The target is a WbqC family protein from Pseudomonadota.

Target sequence: MIVALMQPYFFPYIGYFQLMKAVDCFVFYDDAQYMKGGWVNRNRILHDGAPAWWTHPVERNDYRLPIRERRYARSAARTSALVAKLDGAYRAAPFFGPIVAMAVDYLESGPDTVSSFNQAHLEGIARGLGIDCAFVPSSQLDYDRELDAQSRVIDLCRRLGASTYLNATGGSGLYDADAFARAGLELGFVHPRVTSYPQLGRPHVPFLSIIDVLMFNSPEQATAMLGGYDVVRPAP

Starting binder: NKLETNVEDQLRSFMSMEENPETFTVESLRQDNEDYKAEDDDVDDDDDEEYEEFFEEFLEMAEKIFERIRR

Modelled complex:
Amino acid sequence: MIVALMQPYFFPYIGYFQLMKAVDCFVFYDDAQYMKGGWVNRNRILHDGAPAWWTHPVERNDYRLPIRERRYARSAARTSALVAKLDGAYRAAPFFGPIVAMAVDYLESGPDTVSSFNQAHLEGIARGLGIDCAFVPSSQLDYDRELDAQSRVIDLCRRLGASTYLNATGGSGLYDADAFARAGLELGFVHPRVTSYPQLGRPHVPFLSIIDVLMFNSPEQATAMLGGYDVVRPAP
Amino acid sequence: NKLETNVEDQLRSFMSMEENPETFTVESLRQDNEDYKAEDDDVDDDDDEEYEEFFEEFLEMAEKIFERIRR
């Protein structure tokens, strides 16, 4: 069994979904502390040929709380502002109509907690792209939460009966391949290959939200892009 | 140490969706925090002194972790 563990992100970059495609079980790390300024409540969309943040405000609370206990600050005004940014960025995109409708549905009718909201659109978009992995939040799993970061991943993988753990690109120095091997686990990293596509007649801006991909690519094209990655093992 | 574990969790998260994660730095984190505060969002109150003290501790630990993993 191949496992990945990721915090639940707000309309993430296609590499997030490529990681889902590469695994049998994708664990949403909703036990992680919520932190401002990451990928949990925002992502980058197109703005005048450049990346710009598209951010869903989160209700003020104790900063130490995990993602599963935090709530989006939803209101009609905030939803309208989020949608207005999509309109401004993508109204000329070939798939604007159906994709903005999908986004509006999640923004207006999705769950109130950050974790449940993110999981809902992540699973919905993943299934629409033909991704068949199992989804489970870490809060429903039995693992030792008092371990350090690497040891928690190893413990969770062992309790799931995993043979392989796949991580997103970056942060390889945070993991010791020998520690994984001693636990009977293979460690790998999913490296997306950048695919450019027509994007309103300007030079392609890569690494934007899945929204950008879906605005400019048919479902069949977006599904084909899921195969555009390599699994890289740690160097000896 | 719970701080170090939390910082490692967050660094893994922050770098996961970057185009060039190996060039991600403490200055990247500081700039991102400043950019986040500049967004028009009165719900994430900008006078949260307790969070800002935590964030400075976070950056100090992140620097130590980057030194460890990139030497």

All structures here are predicted, and each effect comes from comparing computed interfaces, with nothing measured in the lab.

## Design 1

What happens with R12N in the binder's first helix and D32A in its second? The pair comes out ahead in the prediction and becomes the parent sequence. R12 hydrogen-bonded to the target's Y175, while the shorter N12 bonds to target N167 and rests against L174. A32 gives up a salt bridge to target R42. Asparagine may simply fit better, though either mutation could be responsible.

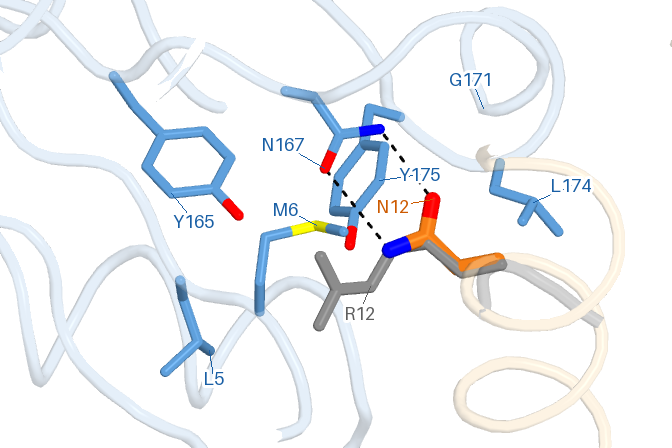
R12N near target N167, L174 and Y175, with the old side chain gray, the new one orange and target residues blue. Dashes in these pictures mark polar contacts in a single prediction; the discussion ignores those that don't recur across predictions.

## Design 2

Do D46Y and R68K, both in helix 3, make a difference? Predicted affinity is about the same, so the parent stays. Position 46 only grazes the target's R60 as either residue, and position 68 has no lasting contact.

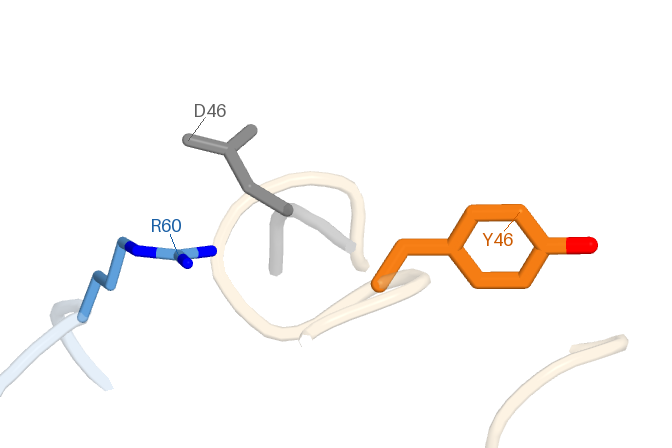
D46Y beside target R60.

## Design 3

How about S13T in helix 1, with E19A in the following loop? This is expected to reduce affinity. S13 hydrogen-bonded to the target's Q7 and Y9. Threonine keeps the Q7 bond and its backbone bond to Y9, but loses the side-chain bond to Y9, perhaps because its extra methyl crowds the site. A19 still touches target F207.

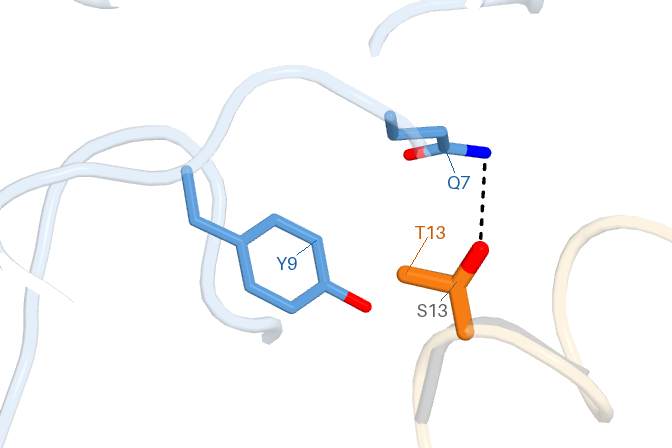
S13T with target Q7 and Y9.

## Design 4

What do D45R, in the loop before helix 3, and E50Q, within that helix, do? The prediction is essentially level, and neither is kept. D45 only brushed the target's K36, and arginine finds no steady partner. Position 50 stays at the fringe of target Y63.

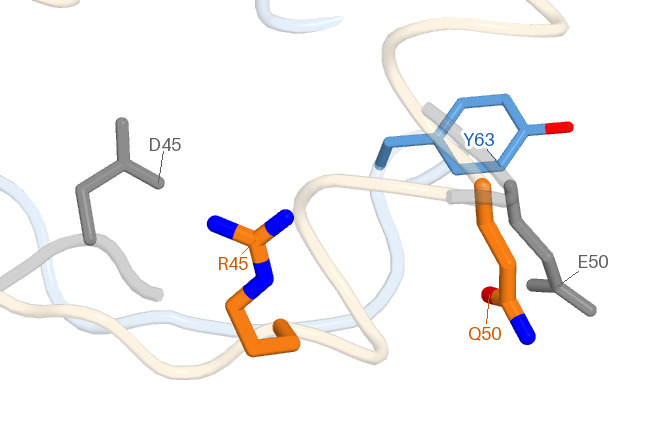
D45R and E50Q with target Y63, the old binder laid onto the new pose.

## Design 5

What follows from T5S in helix 1 plus the loop mutations M17E and V43E? The result is expected to be a stronger binder and becomes the new parent sequence.

M17 lay among the target's Y9, Y13, Y16 and W39. Glutamate keeps most of that packing, reaches target P12, and adds hydrogen bonds to N43 and the Y13 backbone. This aromatic pocket thus seems to welcome a polar tip. S5 adds a bond to the backbone of target A149, while E43 only skims target R60. Positions 17 and 5 are the likelier contributors, though neither is isolated.

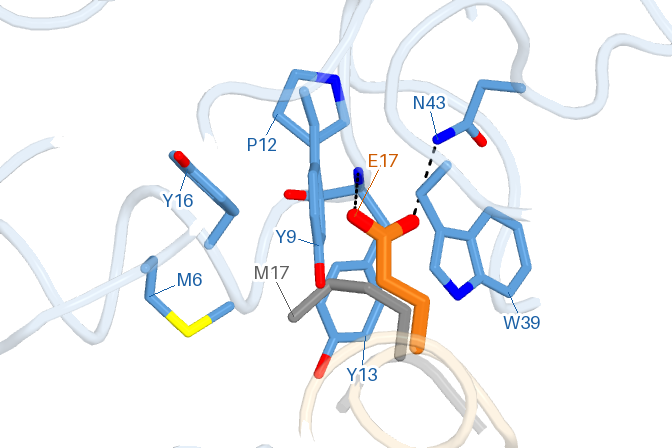
M17E among target Y9, P12, Y13, Y16, W39 and N43.

## Design 6

How does the binder take E39R in helix 2 and F54L in helix 3? It falls behind in the prediction. E39 made a salt bridge with the target's R42 and a hydrogen bond with T55, and arginine loses both while bringing a like charge to that area. Leucine still meets target Y63 but loses the ring's contact with target M35. Either could be costly.

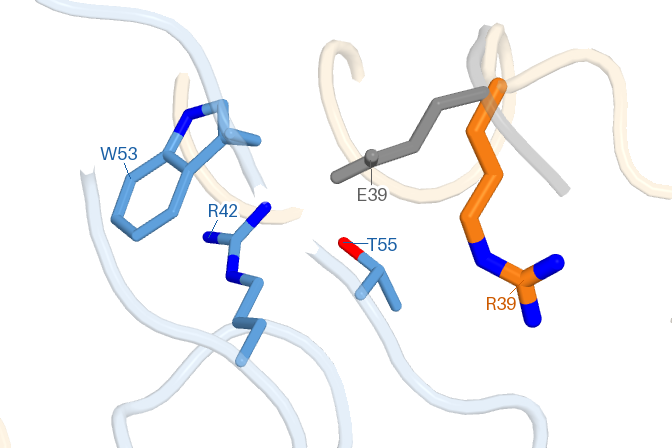
E39R with target R42, W53 and T55.

## Design 7

What about E39D, together with D41G in the next loop? Expected affinity hardly moves, and the parent stands. The shorter acid keeps the hydrogen bond to target T55 and trades its salt bridge with R42 for one with the target's K85. Position 41 is marginal before and after.

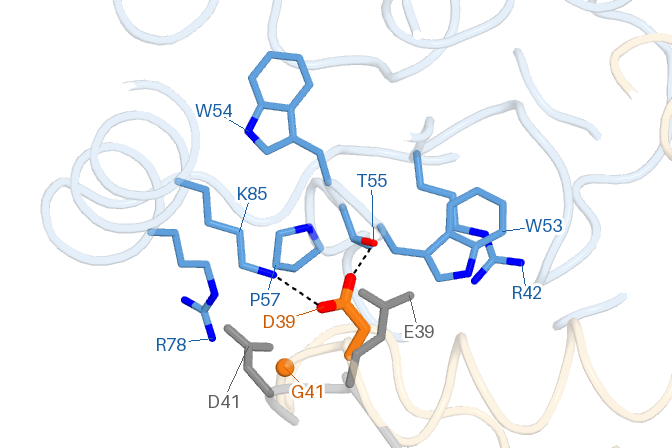
E39D and D41G near target R42, T55, P57 and K85.

## Design 8

And if E39D comes with D48S and Y51I in helix 3? A weaker binder is expected. D39 behaves as in design 7, which points toward the other mutations. S48 loses the salt bridges to the target's K36 and R60, and I51 keeps target Y63 but no longer reaches K36. This basic patch probably favors an acid with a large ring nearby.

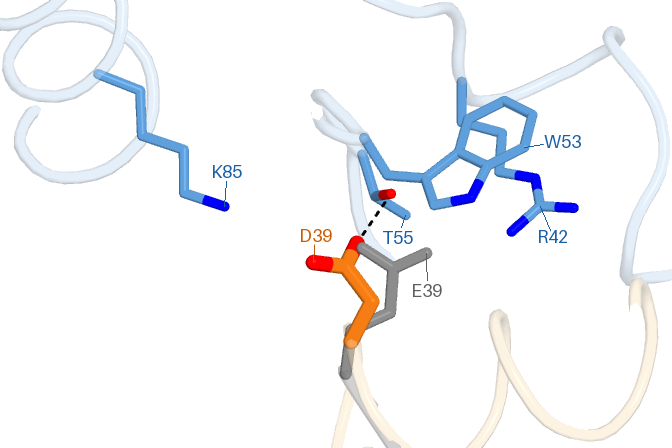
E39D with target R42, T55 and K85.

## Design 9

Do N6L in helix 1 and E17Q in the loop shift things? The design ties with the parent in the prediction and is not carried forward. L6 replaces a hydrogen bond to target Q33 with plain contact. Q17 loses the bond to the target's Y13 backbone but still lies against Y13 and W39 and bonds to N43, suggesting that a negative charge is optional here.

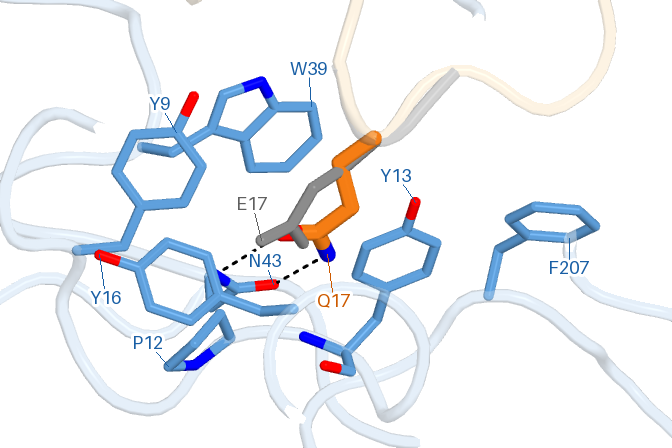
E17Q near target Y13, W39 and N43.

## Design 10

What comes of E17H and E18Q in that loop, plus E39V? Together they are expected to lower affinity. H17 retains the bonds to target N43 and the Y13 backbone, but its stiff ring loses touch with Y9 and P12. Position 18 remains peripheral. V39 forfeits the bonds to target R42 and T55 and makes little contact in return, so the cost may be shared.

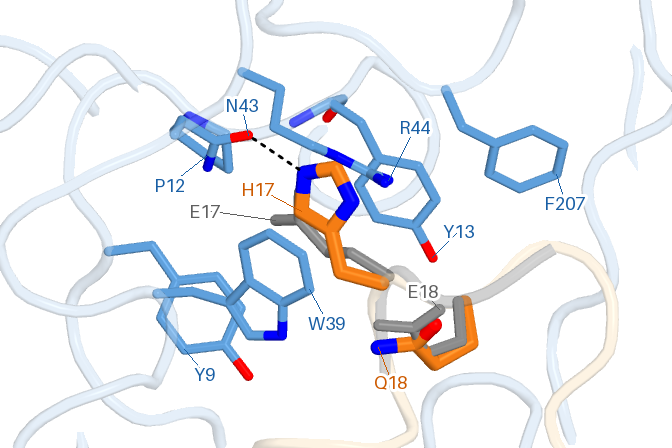
E17H and E18Q near target Y13, W39, N43 and F207.

## Design 11

How do L11A, S13N and S16A, all in helix 1, fare? They come out behind in the prediction. A16 lacks the hydroxyl that bonded to the target's Y9. N13 bonds to target Q7 and Y9 but loses the backbone bond to W39, perhaps because it needs more room than serine. Position 11 scarcely meets the target either way.

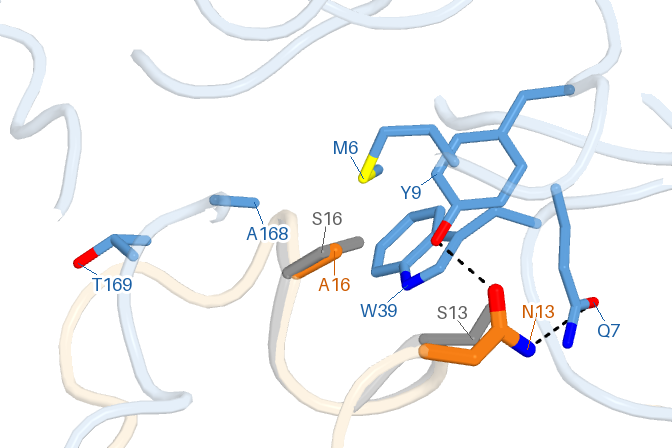
S16A and S13N with target Q7, Y9 and W39.

## Design 12

What is the effect of D35Q and E39F in helix 2? No real change in affinity is expected, and the parent is retained. Q35 gains a hydrogen bond to the target's W53. F39 gives up the bonds to target R42 and T55 and lies against T55 and P57. These gains may offset the losses, so the salt bridge looks replaceable.

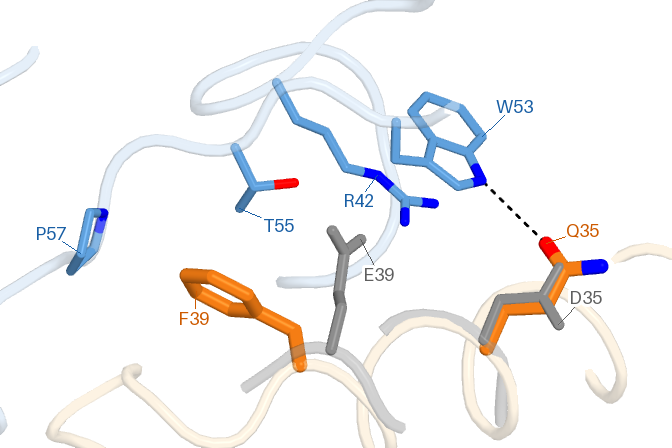
E39F and D35Q with target R42, W53, T55 and P57.

## Design 13

Where do Q10E in helix 1 and F55L in helix 3 leave the binder? It is expected to bind more weakly. Q10 hydrogen-bonded to the backbone of target Q33, and glutamate loses that bond, plausibly because it has no amide hydrogen to donate. The smaller L55 also loses contact with target M35.

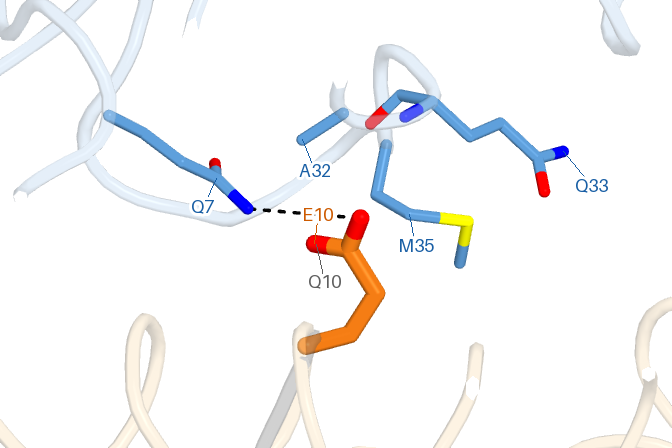
Q10E with target Q7, Q33 and M35.

## Design 14

What if helix 1 takes Q10L, N12L and M15I? The prediction puts this design behind the parent. The leucines still make contact, L10 with target Q33 and M35 and L12 with target L174. But their side chains cannot hydrogen-bond to the target's Q7, Q33 or N167, which probably matters more. I15 sits against target G170 as methionine did.

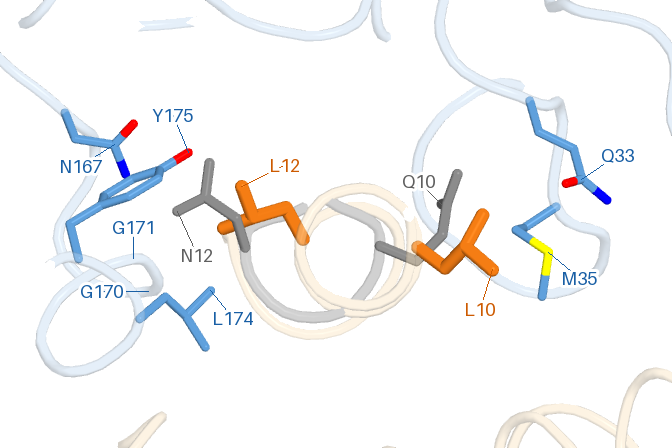
N12L and Q10L with target Q33, M35, N167 and L174.

## Design 15

How about one mutation per helix, with S13W, D35P and E50L? Affinity is expected to drop sharply. The binder has no reliable predicted placement, so there are no new contacts to interpret. Tryptophan may be too large for serine's spot beside target Y9 and W39, and proline may disrupt helix 2. Position 50 had been resting against target Y63.

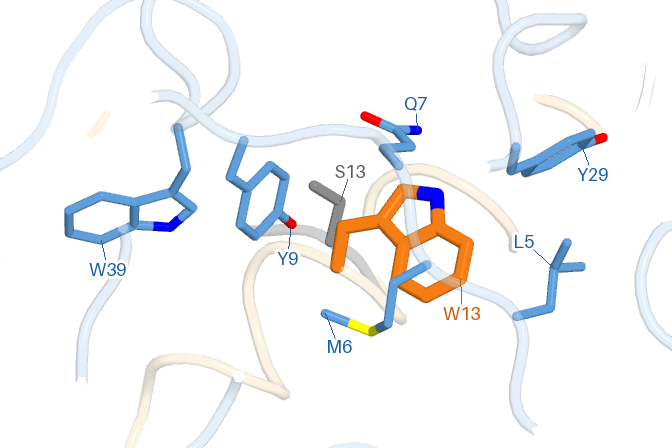
S13W with target Q7, Y9 and W39.

## Design 16

What do F14Y, late in helix 1, and E17K bring? The pair trails the parent in the prediction. Y14 keeps its place over the target's G37 and G38 and adds a bond to the K36 backbone. K17 swaps the bonds to target N43 and the Y13 backbone for one to the F207 backbone, and puts a positive charge near target R44. That repulsion is a plausible cause.

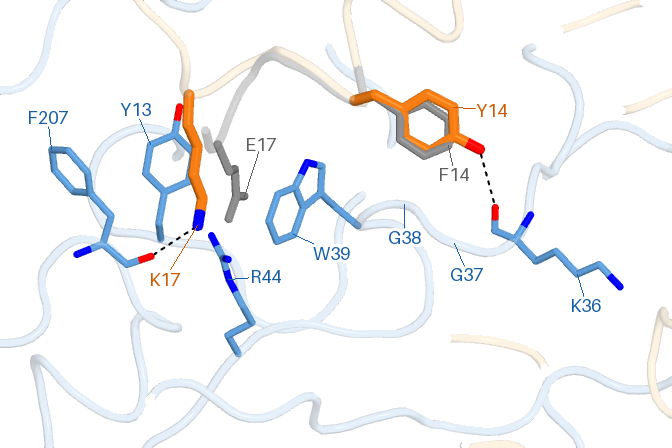
E17K and F14Y near target K36, G37, G38, R44 and F207.

## Design 17

What happens with Q10N, the loop mutation P21E, and D48R? A much weaker binder is expected. N10 keeps the bond to target Q7 but seems too short to reach the Q33 backbone. R48 loses the salt bridges to target K36 and R60, which now share its charge. E21 gains hydrogen bonds to target S172 and the G170 backbone, apparently too little to compensate.

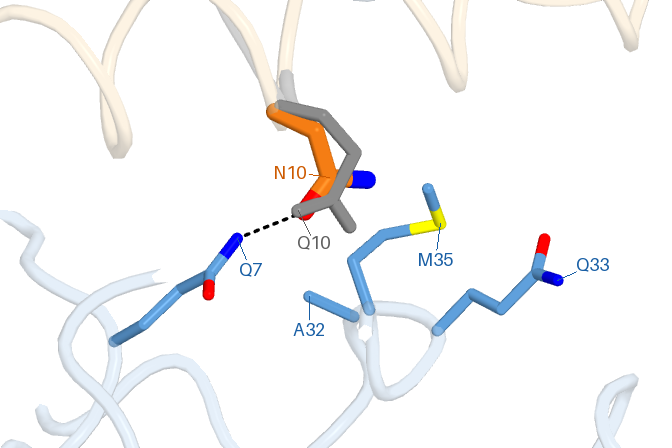
Q10N with target Q7, Q33 and M35.

## Design 18

How do E17D, E39Y and, in helix 3, I65K play out? They land far behind in the prediction. D17 stays among the target's aromatic rings but no longer bonds to N43 or the Y13 backbone, which may leave its charge poorly satisfied. Y39 touches target T55 without the old polar bonds, though phenylalanine did much the same in design 12 with no net cost. K65 loses a faint contact with target L174.

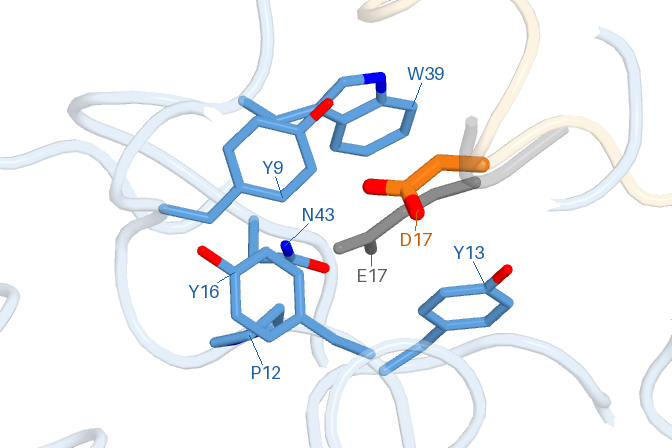
E17D among target Y9, Y13, W39 and N43.

## What this target wants

The best sequence is design 5, which carries T5S, R12N, M17E, D32A and V43E and comes out far ahead of the start in the prediction.

Final binder: NKLESNVEDQLNSFMSEEENPETFTVESLRQANEDYKAEDDDEDDDDDEEYEEFFEEFLEMAEKIFERIRR

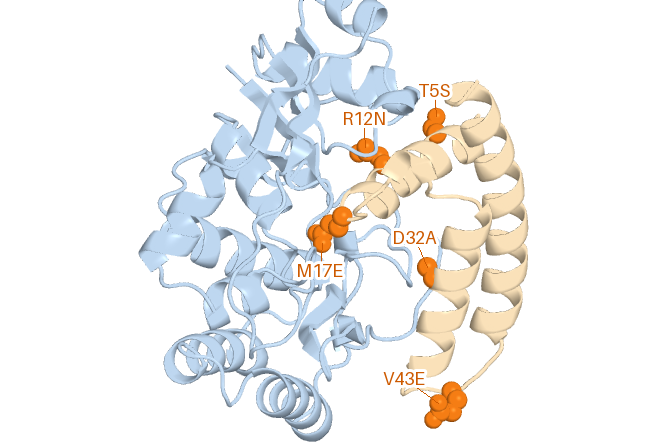
The final complex, with the target pale blue, the binder pale orange and side chains that differ from the start as orange spheres.

Mutations always came in groups, so each preference is an inference. Helix 1 and its following loop carry much of the interface, and there the predictions favor polar side chains of the right length. Binder Q10 reaches the target's Q33 backbone, N12 bonds to target N167, and the small S13 and S16 bond to target Y9. Binder D9, never varied, pairs with target R152. Position 17 suits glutamate or glutamine, long enough to lie against the target's aromatic rings and bond to N43.

Farther along, the predictions favor an acid at binder position 48, facing target K36 and R60, and aromatic rings at 51, 54 and 55 around target K36, Y63 and M35. Position 39 is more flexible, with aspartate and phenylalanine each appearing in a design level with the parent. Changes at binder positions 41, 45, 46 and 68 show little effect.

The predictions argue against anything larger than serine at binder position 13, losing or shortening the amide at 10, shortening the acid at 17, and placing positive charges at 17, 39 or 48, where the target already presents its own.